# Changing a minibinder against a class III-fold aminotransferase

The target was a bacterial aminotransferase class III-fold pyridoxal phosphate-dependent enzyme.

Target sequence: MDSNRCGRMEILARDGENKLARCSCGSLHLALPYATLHFTESQLIALSRLVNAGLEAIHRQASASSSEFSPATSADRGPLQ

Starting binder sequence: MSDEEIERRVEERRRALEANREELKRMIAENGLEGEEADRAADDVIRILAVAYRNYLRELARRQS

Computed backbone of the complex, before any changes:
Amino acid sequence: MDSNRCGRMEILARDGENKLARCSCGSLHLALPYATLHFTESQLIALSRLVNAGLEAIHRQASASSSEFSPATSADRGPLQ
Amino acid sequence: MSDEEIERRVEERRRALEANREELKRMIAENGLEGEEADRAADDVIRILAVAYRNYLRELARRQS
């Protein structure tokens, strides 16, 4: 049994027909009616640094990520750190 | 955290995302959307990221109450 697949998705938001989900591997998937966008965790971190205050929702894992920018963290601080 | 503070932070986040629209459009272009479709996608991305942030803050506030 594979329990370690990048198929687990956590829905972060819906906006009309748009759906934003985070994969367990750390990437973000945005389903639009006309496209599916895939952002890697690294891209999200880079974008977060550019916006600095704007991307806290992408870094919903403020309570703990599995990686280097994890987590001790509060939700208000690091979006994707 | 109050609802008013949540909405203030959400709006601040939306403005910050909009200020970085060009970087966002580059990421969108790497996903294969260009021109007007990329602009529309940027609008959609900014909006849903702001919604996700609101959901997160509301959830955090509800857990604390």

All structures and binding effects described here were predicted by computation, and none was measured.

## Leu17Met + Leu49Arg

The Leu17Met + Leu49Arg mutant was predicted to bind far more weakly than the starting binder, which remained the working design. Binder Leu17, in helix 1, had rested against target Val51, while Leu49, in helix 2, had grazed target Leu20 and Leu28. The mutant could not be placed reliably on the target. Burying a charged arginine among leucines was a plausible cause, although the methionine may have contributed.

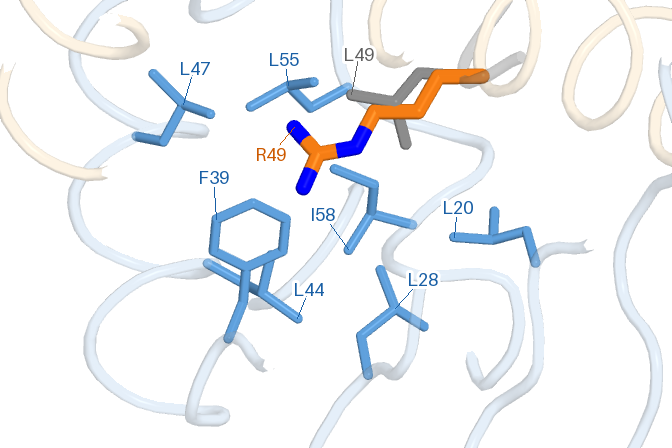
Leu49Arg overlaid on the earlier pose near target Leu20, Leu28 and Phe39, with the old side chain gray, the new one orange and target residues blue. Throughout, dashed lines are the polar contacts of just the one model drawn; a bond that most other predictions lack is treated as absent in the text.

## Ile48Lys + Tyr56Asp

Ile48Lys + Tyr56Asp brought a large predicted loss and was discarded. Binder Ile48 had nestled among target Ala13, Arg14, Asp15, Asn18, Lys19, Leu20 and Leu30, whereas binder Tyr56 had no consistent partner. No dependable binding arrangement emerged for the mutant. Lysine probably suited the enclosed site poorly because its charge needs water, but its effect could not be separated from the aspartate's.

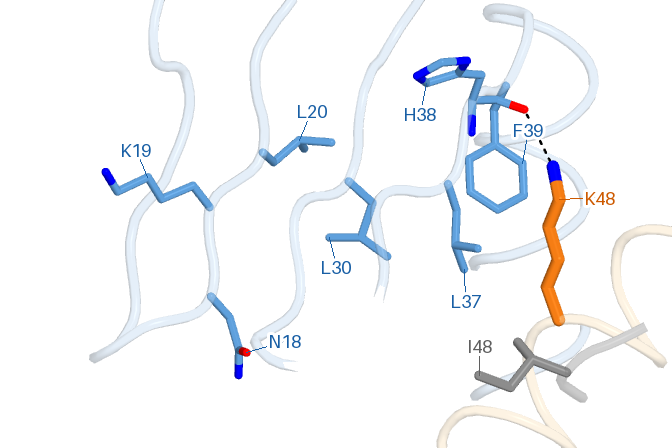
Ile48Lys with target residues including Asn18, Lys19, Leu20 and Leu30.

## Leu17Val + Ala52Gln

Leu17Val + Ala52Gln left predicted binding about the same, so neither change was kept. The smaller valine preserved the contact with target Val51. Glutamine retained alanine's contact with target Leu12 and also reached target Leu20, showing that an added contact need not improve a design.

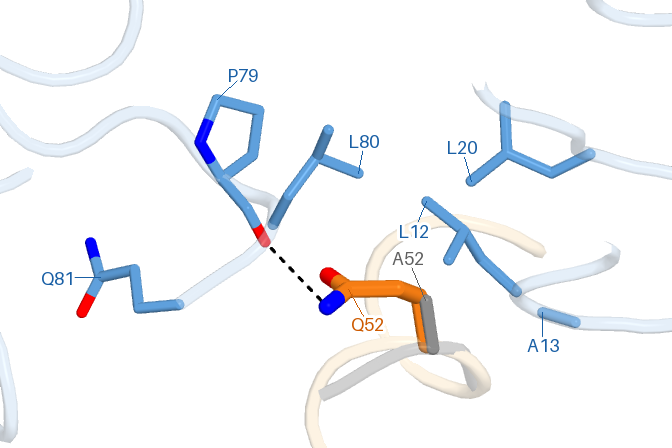
Ala52Gln near target Leu12, Ala13 and Leu20, with the old binder overlaid on the new pose.

## Met27Ala

Met27Ala was predicted to diminish binding and was set aside. The binder's methionine had lain against target Phe39, Gln43 and Leu47, but alanine no longer reached Leu47. The binder also shifted, so that its Arg13 and Leu17 replaced its Asn20 and Glu23 against target Leu50. The long, flexible methionine apparently filled a largely nonpolar space and helped seat helix 1.

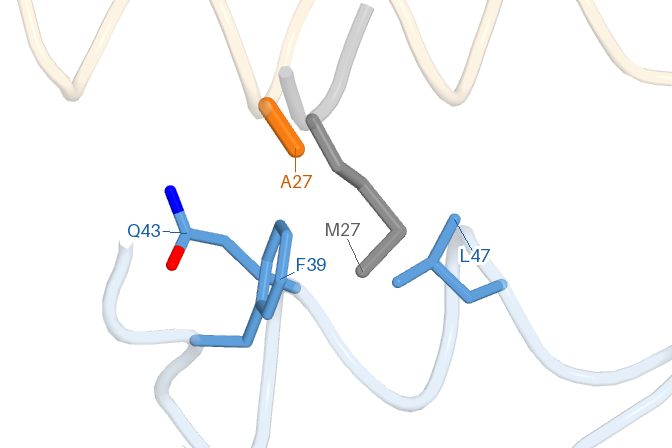
Met27Ala beside target Phe39, Gln43 and Leu47.

## Arg13Phe + Val51Ala

The calculation disfavored Arg13Phe + Val51Ala, leaving the working design as it was. Binder Arg13 had only brushed target Leu55, and the phenylalanine settled against target Val51. Meanwhile, shortening the binder's own Val51 loosened its contact with target Ala13. That lost packing may have outweighed anything the ring offered.

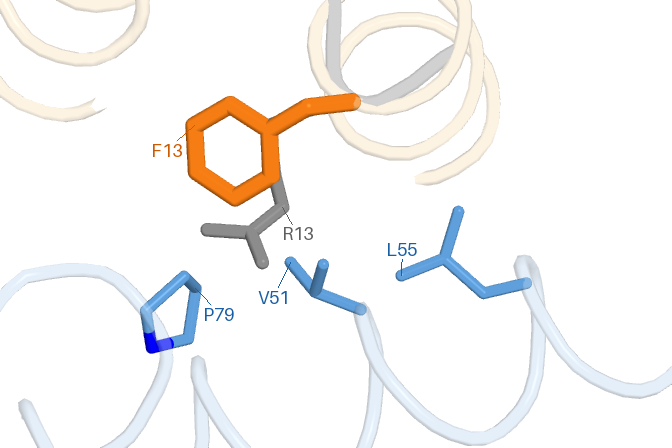
Arg13Phe near target Val51, Leu55 and Pro79, with the old binder superimposed on the new pose.

## Arg13Phe + Val51Ser

With Arg13Phe + Val51Ser, the mutant was predicted to bind more weakly and was dropped. The phenylalanine again met target Val51, while serine only skimmed target Ala13 and Arg14. Both small replacements had thus given up valine's packing on the target strand, although the shared Arg13Phe left the cause of these losses open.

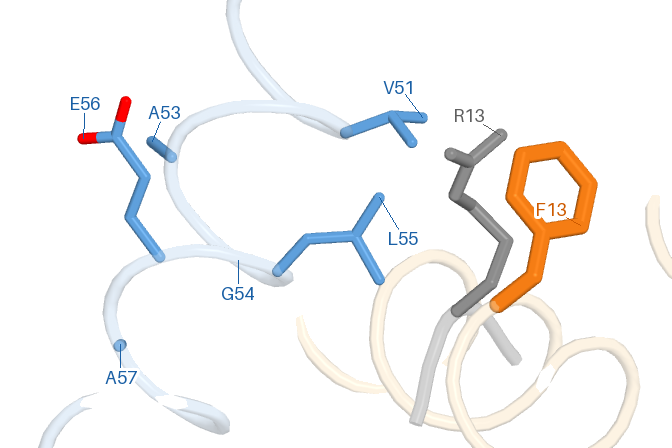
Arg13Phe with target residues including Val51, Gly54 and Leu55.

## Arg13Phe + Leu49Phe

Arg13Phe + Leu49Phe was predicted to boost binding and became the working design. Binder Phe13 lay against target Val51. Where binder Leu49 had made only glancing contact, Phe49 pressed against target Leu20, Leu28 and Phe39, and binder Val45 also gained contact with that phenylalanine.

The larger ring at position 49 probably filled a hydrophobic hollow that leucine had left partly empty, though neither change was tested alone. Since Phe13 was compatible with a gain, the two preceding losses now pointed more toward the changes at binder Val51.

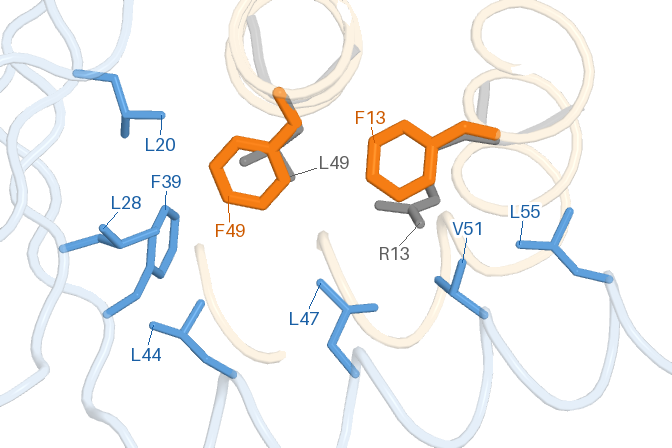
Leu49Phe and Arg13Phe with target residues including Leu20, Leu28, Phe39 and Val51.

## Asp39Glu + Ala50Val

Asp39Glu + Ala50Val gave a predicted gain, and both changes were carried forward. Neither position touched the target consistently before or after. Elsewhere, binder Glu12 gained contact with target Ile58, and binder Glu23 with target Leu47. A subtle adjustment of the binder's helices was possible, but contacts at the changed positions did not explain the result.

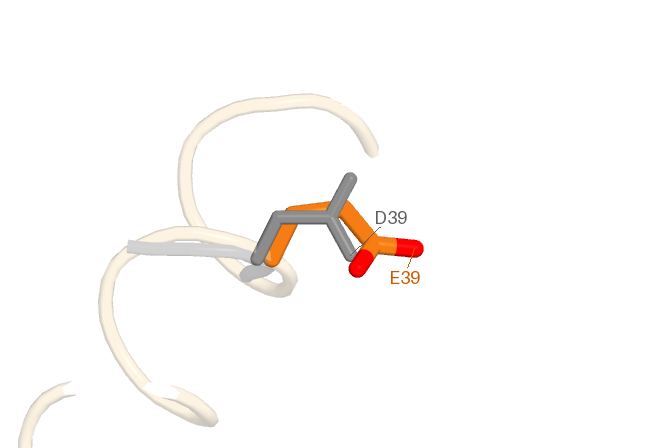
Asp39Glu, with no target residue close enough to be drawn.

## Asn20Val + Tyr53Phe

Predicted binding was essentially unchanged by Asn20Val + Tyr53Phe, and the pair was not adopted. Valine leaned on target Leu50 as asparagine had, suggesting that this contact did not require a polar side chain. Removing the hydroxyl from binder Tyr53 ended its steady contact with target Pro79, at no evident net cost.

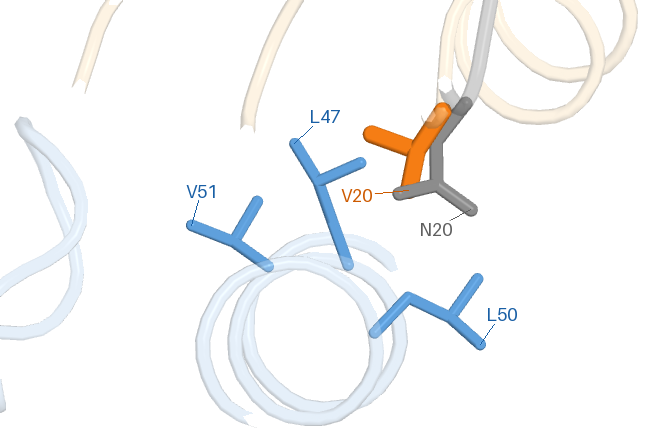
Asn20Val beside target Leu47, Leu50 and Val51.

## Leu24Val + Asn31Leu

Leu24Val + Asn31Leu was strongly disfavored by the calculation and was rejected. The shorter valine nearly lost touch with target Leu47. Binder Leu31 still met target Leu37, but its side chain could not replace asparagine's hydrogen bond to the backbone of target His38.

Binder Glu12 also lost its hydrogen bond to target His59, and binder Glu23 and Phe49 parted from target Leu47 and Phe39, respectively. Either change could have started this wider loosening.

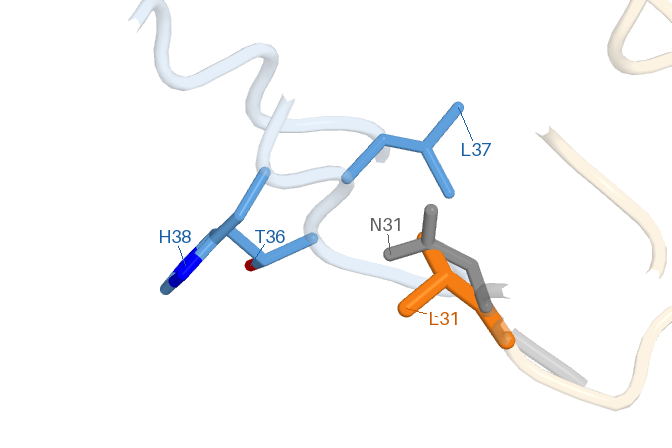
Asn31Leu near target Thr36, Leu37 and His38, with the old binder overlaid on the new pose.

## Tyr53Gln

The Tyr53Gln mutant was predicted to bind more tightly and took over as the working design. Tyrosine had rested on target Pro79, whereas glutamine only brushed Ala75, Gly78 and Pro79 in that target loop. Binder Phe49 and Ala52 now reached Pro79, and Ala52 also engaged target Leu12, although binder Leu24 lost contact with target Leu47. Removing the ring, which phenylalanine had preserved, may have let the loop settle closer to helix 2.

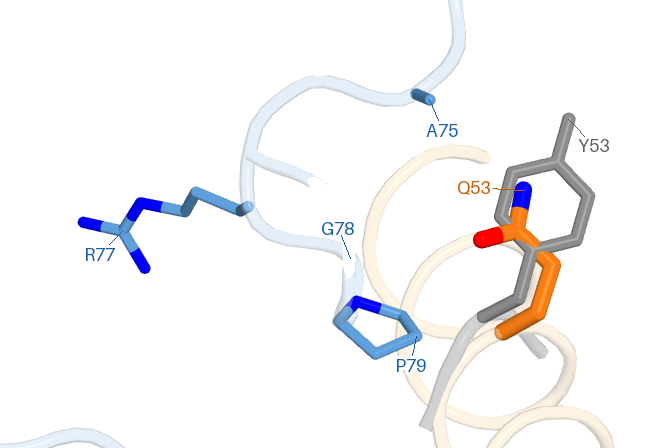
Tyr53Gln beside target Ala75, Arg77, Gly78 and Pro79.

## Val51Glu + Ala52Ile

A large predicted loss followed Val51Glu + Ala52Ile, so the working design stood. Glutamate gave up valine's contact with target Ala13, and isoleucine met Ala13 instead of alanine's target partners, Leu12 and Pro79. Binder Ile48 also lost target Ala13 and Arg14, and binder Phe13 lost target Leu80. A charge at a nonpolar contact, branched bulk beside it, or both may have unseated this stretch.

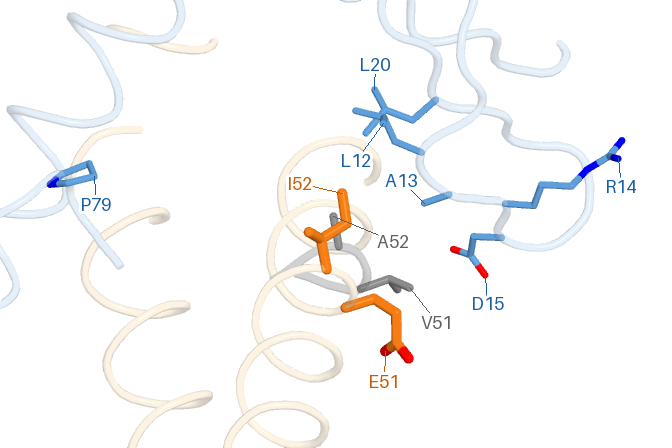
Ala52Ile and Val51Glu with target residues including Leu12, Ala13, Arg14 and Pro79.

## Ile28His

On its own, Ile28His was predicted to diminish binding sharply and was not kept. The binder's isoleucine had packed against target Phe39, and the mutant yielded no trustworthy pose. Histidine is flatter and more polar, so it probably fitted poorly into the hydrophobic cluster around that ring.

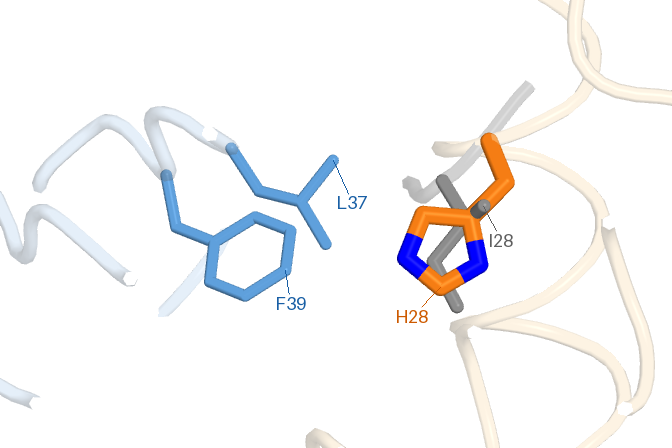
Ile28His superimposed on the earlier pose, beside target Leu37 and Phe39.

## Asn31Gln + Arg40Lys

Asn31Gln + Arg40Lys produced a predicted loss and was set aside. Glutamine kept the contact with target Leu37 and the hydrogen bond to the target His38 backbone, adding packing against His38. Lysine lay against target Tyr34 as arginine had.

These local contacts did not explain the loss. Farther away, binder Leu24 gained target Phe39, but binder Glu23 and Met27 lost target Leu47, and binder Tyr56 lost its packing on target Ser74, suggesting a slightly altered fit.

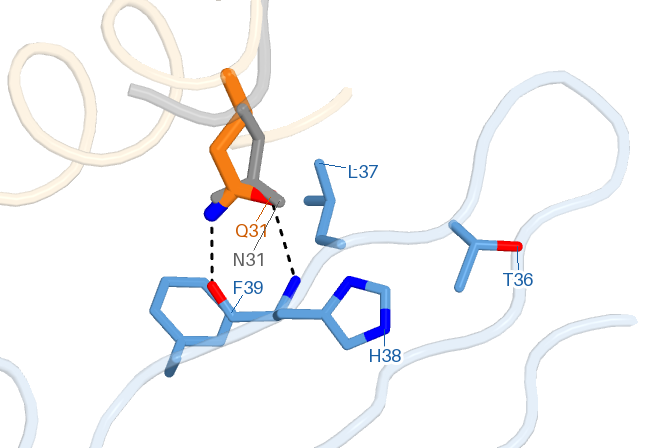
Asn31Gln with target Thr36, Leu37, His38 and Phe39.

## Leu17Gln + Tyr56Trp

The Leu17Gln + Tyr56Trp mutant was predicted to bind much more weakly and was discarded. Binder position 17 stayed in marginal contact with target Leu47 and Val51. In the working design, binder Tyr56 had hydrogen-bonded to the backbone of target Ser74 and lain against target Ser74, Arg77 and Gly78. Tryptophan held none of these contacts.

Binder Glu12, Glu23 and Phe49 also lost their respective links to target His59, Leu47 and Phe39. Losing the hold on the loop was one plausible cause, and placing polar glutamine near nonpolar residues was another.

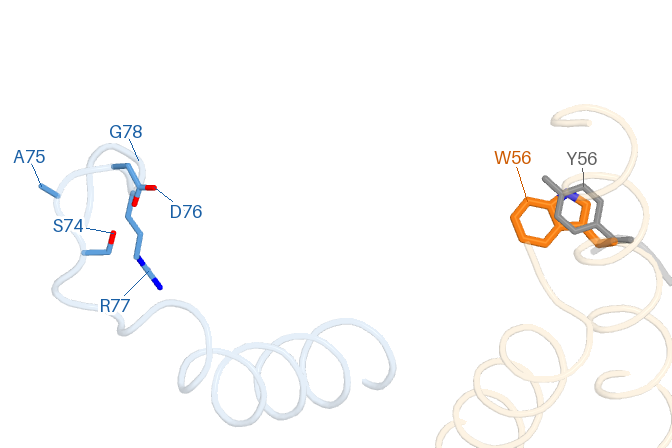
Tyr56Trp with target residues including Ser74, Arg77 and Gly78.

## Glu23Gln + Leu33Met

Glu23Gln + Leu33Met was about neutral in the calculation and was not carried forward. Glutamine kept glutamate's contacts with target Leu47 and Leu50, which suggested that the charge mattered little. In the binder's loop, methionine turned leucine's light touch on target Tyr34, Ala35 and Leu37 into closer packing, while binder Tyr56 stopped packing against target Ser74.

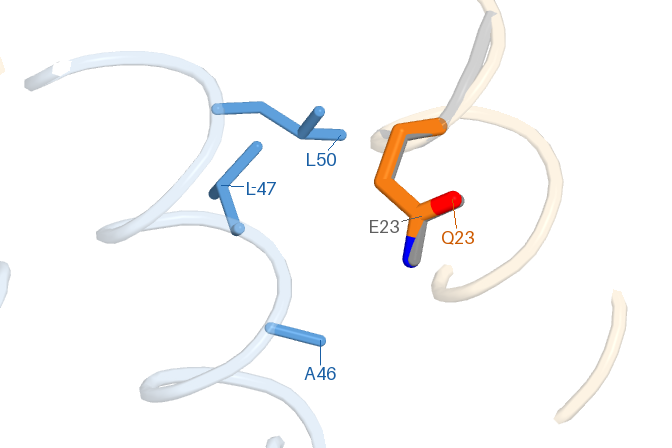
Glu23Gln beside target Ala46, Leu47 and Leu50.

## Glu30Arg

Glu30Arg made no appreciable difference to predicted binding, and the working design kept its glutamate. That residue had hydrogen-bonded to target Gln43, which arginine merely grazed. Packing between binder Tyr56 and target Ser74 also lapsed. The hydrogen bond apparently added little, perhaps because water competed for both partners.

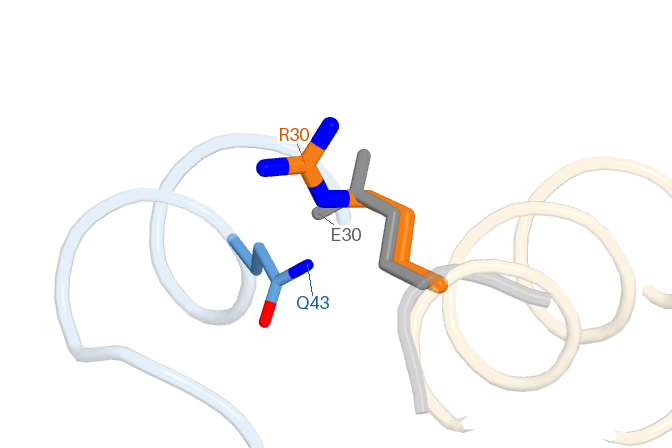
Glu30Arg beside target Gln43.

## The design with Arg13Phe + Asp39Glu + Leu49Phe + Ala50Val + Tyr53Gln

The best design overall carried these five changes. It was predicted to bind far more tightly than the starting binder, and its interface was modelled with confidence.

Final sequence: MSDEEIERRVEEFRRALEANREELKRMIAENGLEGEEAERAADDVIRIFVVAQRNYLRELARRQS

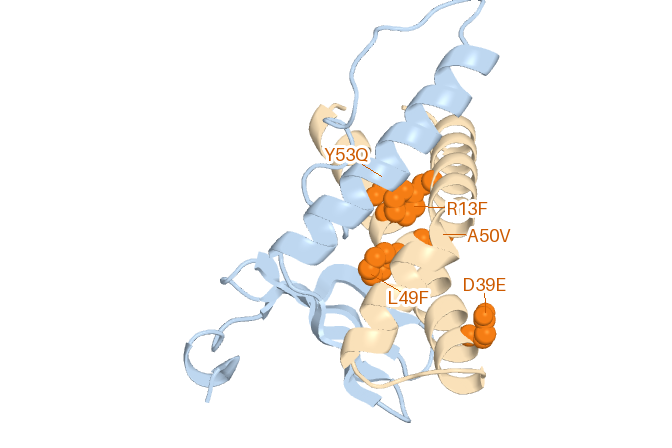
The whole final complex, with the target pale blue, the binder pale orange and the side chains that differ from the start as orange spheres.

## What the predictions favored for this target

The predictions favored a hydrophobic center around target Phe39, formed by binder Met27, Ile28, Val45 and Phe49. Single changes supported a long nonpolar side chain at binder position 27 and an aliphatic one at 28. Paired changes gave less direct support for phenylalanines at 13 and 49, isoleucine at 48 against the target strands, and valine at 51 against target Ala13.

Around that center, the favored design used binder Asn31 and Tyr56 to hydrogen-bond to the target backbone at His38 and Ser74, and glutamine was preferred to tyrosine at binder position 53. It also kept a hydrogen bond from binder Asp44 to target Tyr34 and a salt bridge from binder Arg47 to target Asp15, though neither was tested. Binder positions 20, 23, 30 and 33 tolerated the replacements tried.

The clearest changes to avoid in the binder were alanine at 27 and histidine at 28. On the evidence of paired changes, the predictions also argued against charges at 48, 49 or 51, shrinking Val51, and replacing Asn31 or Tyr56, even with a chemically similar residue.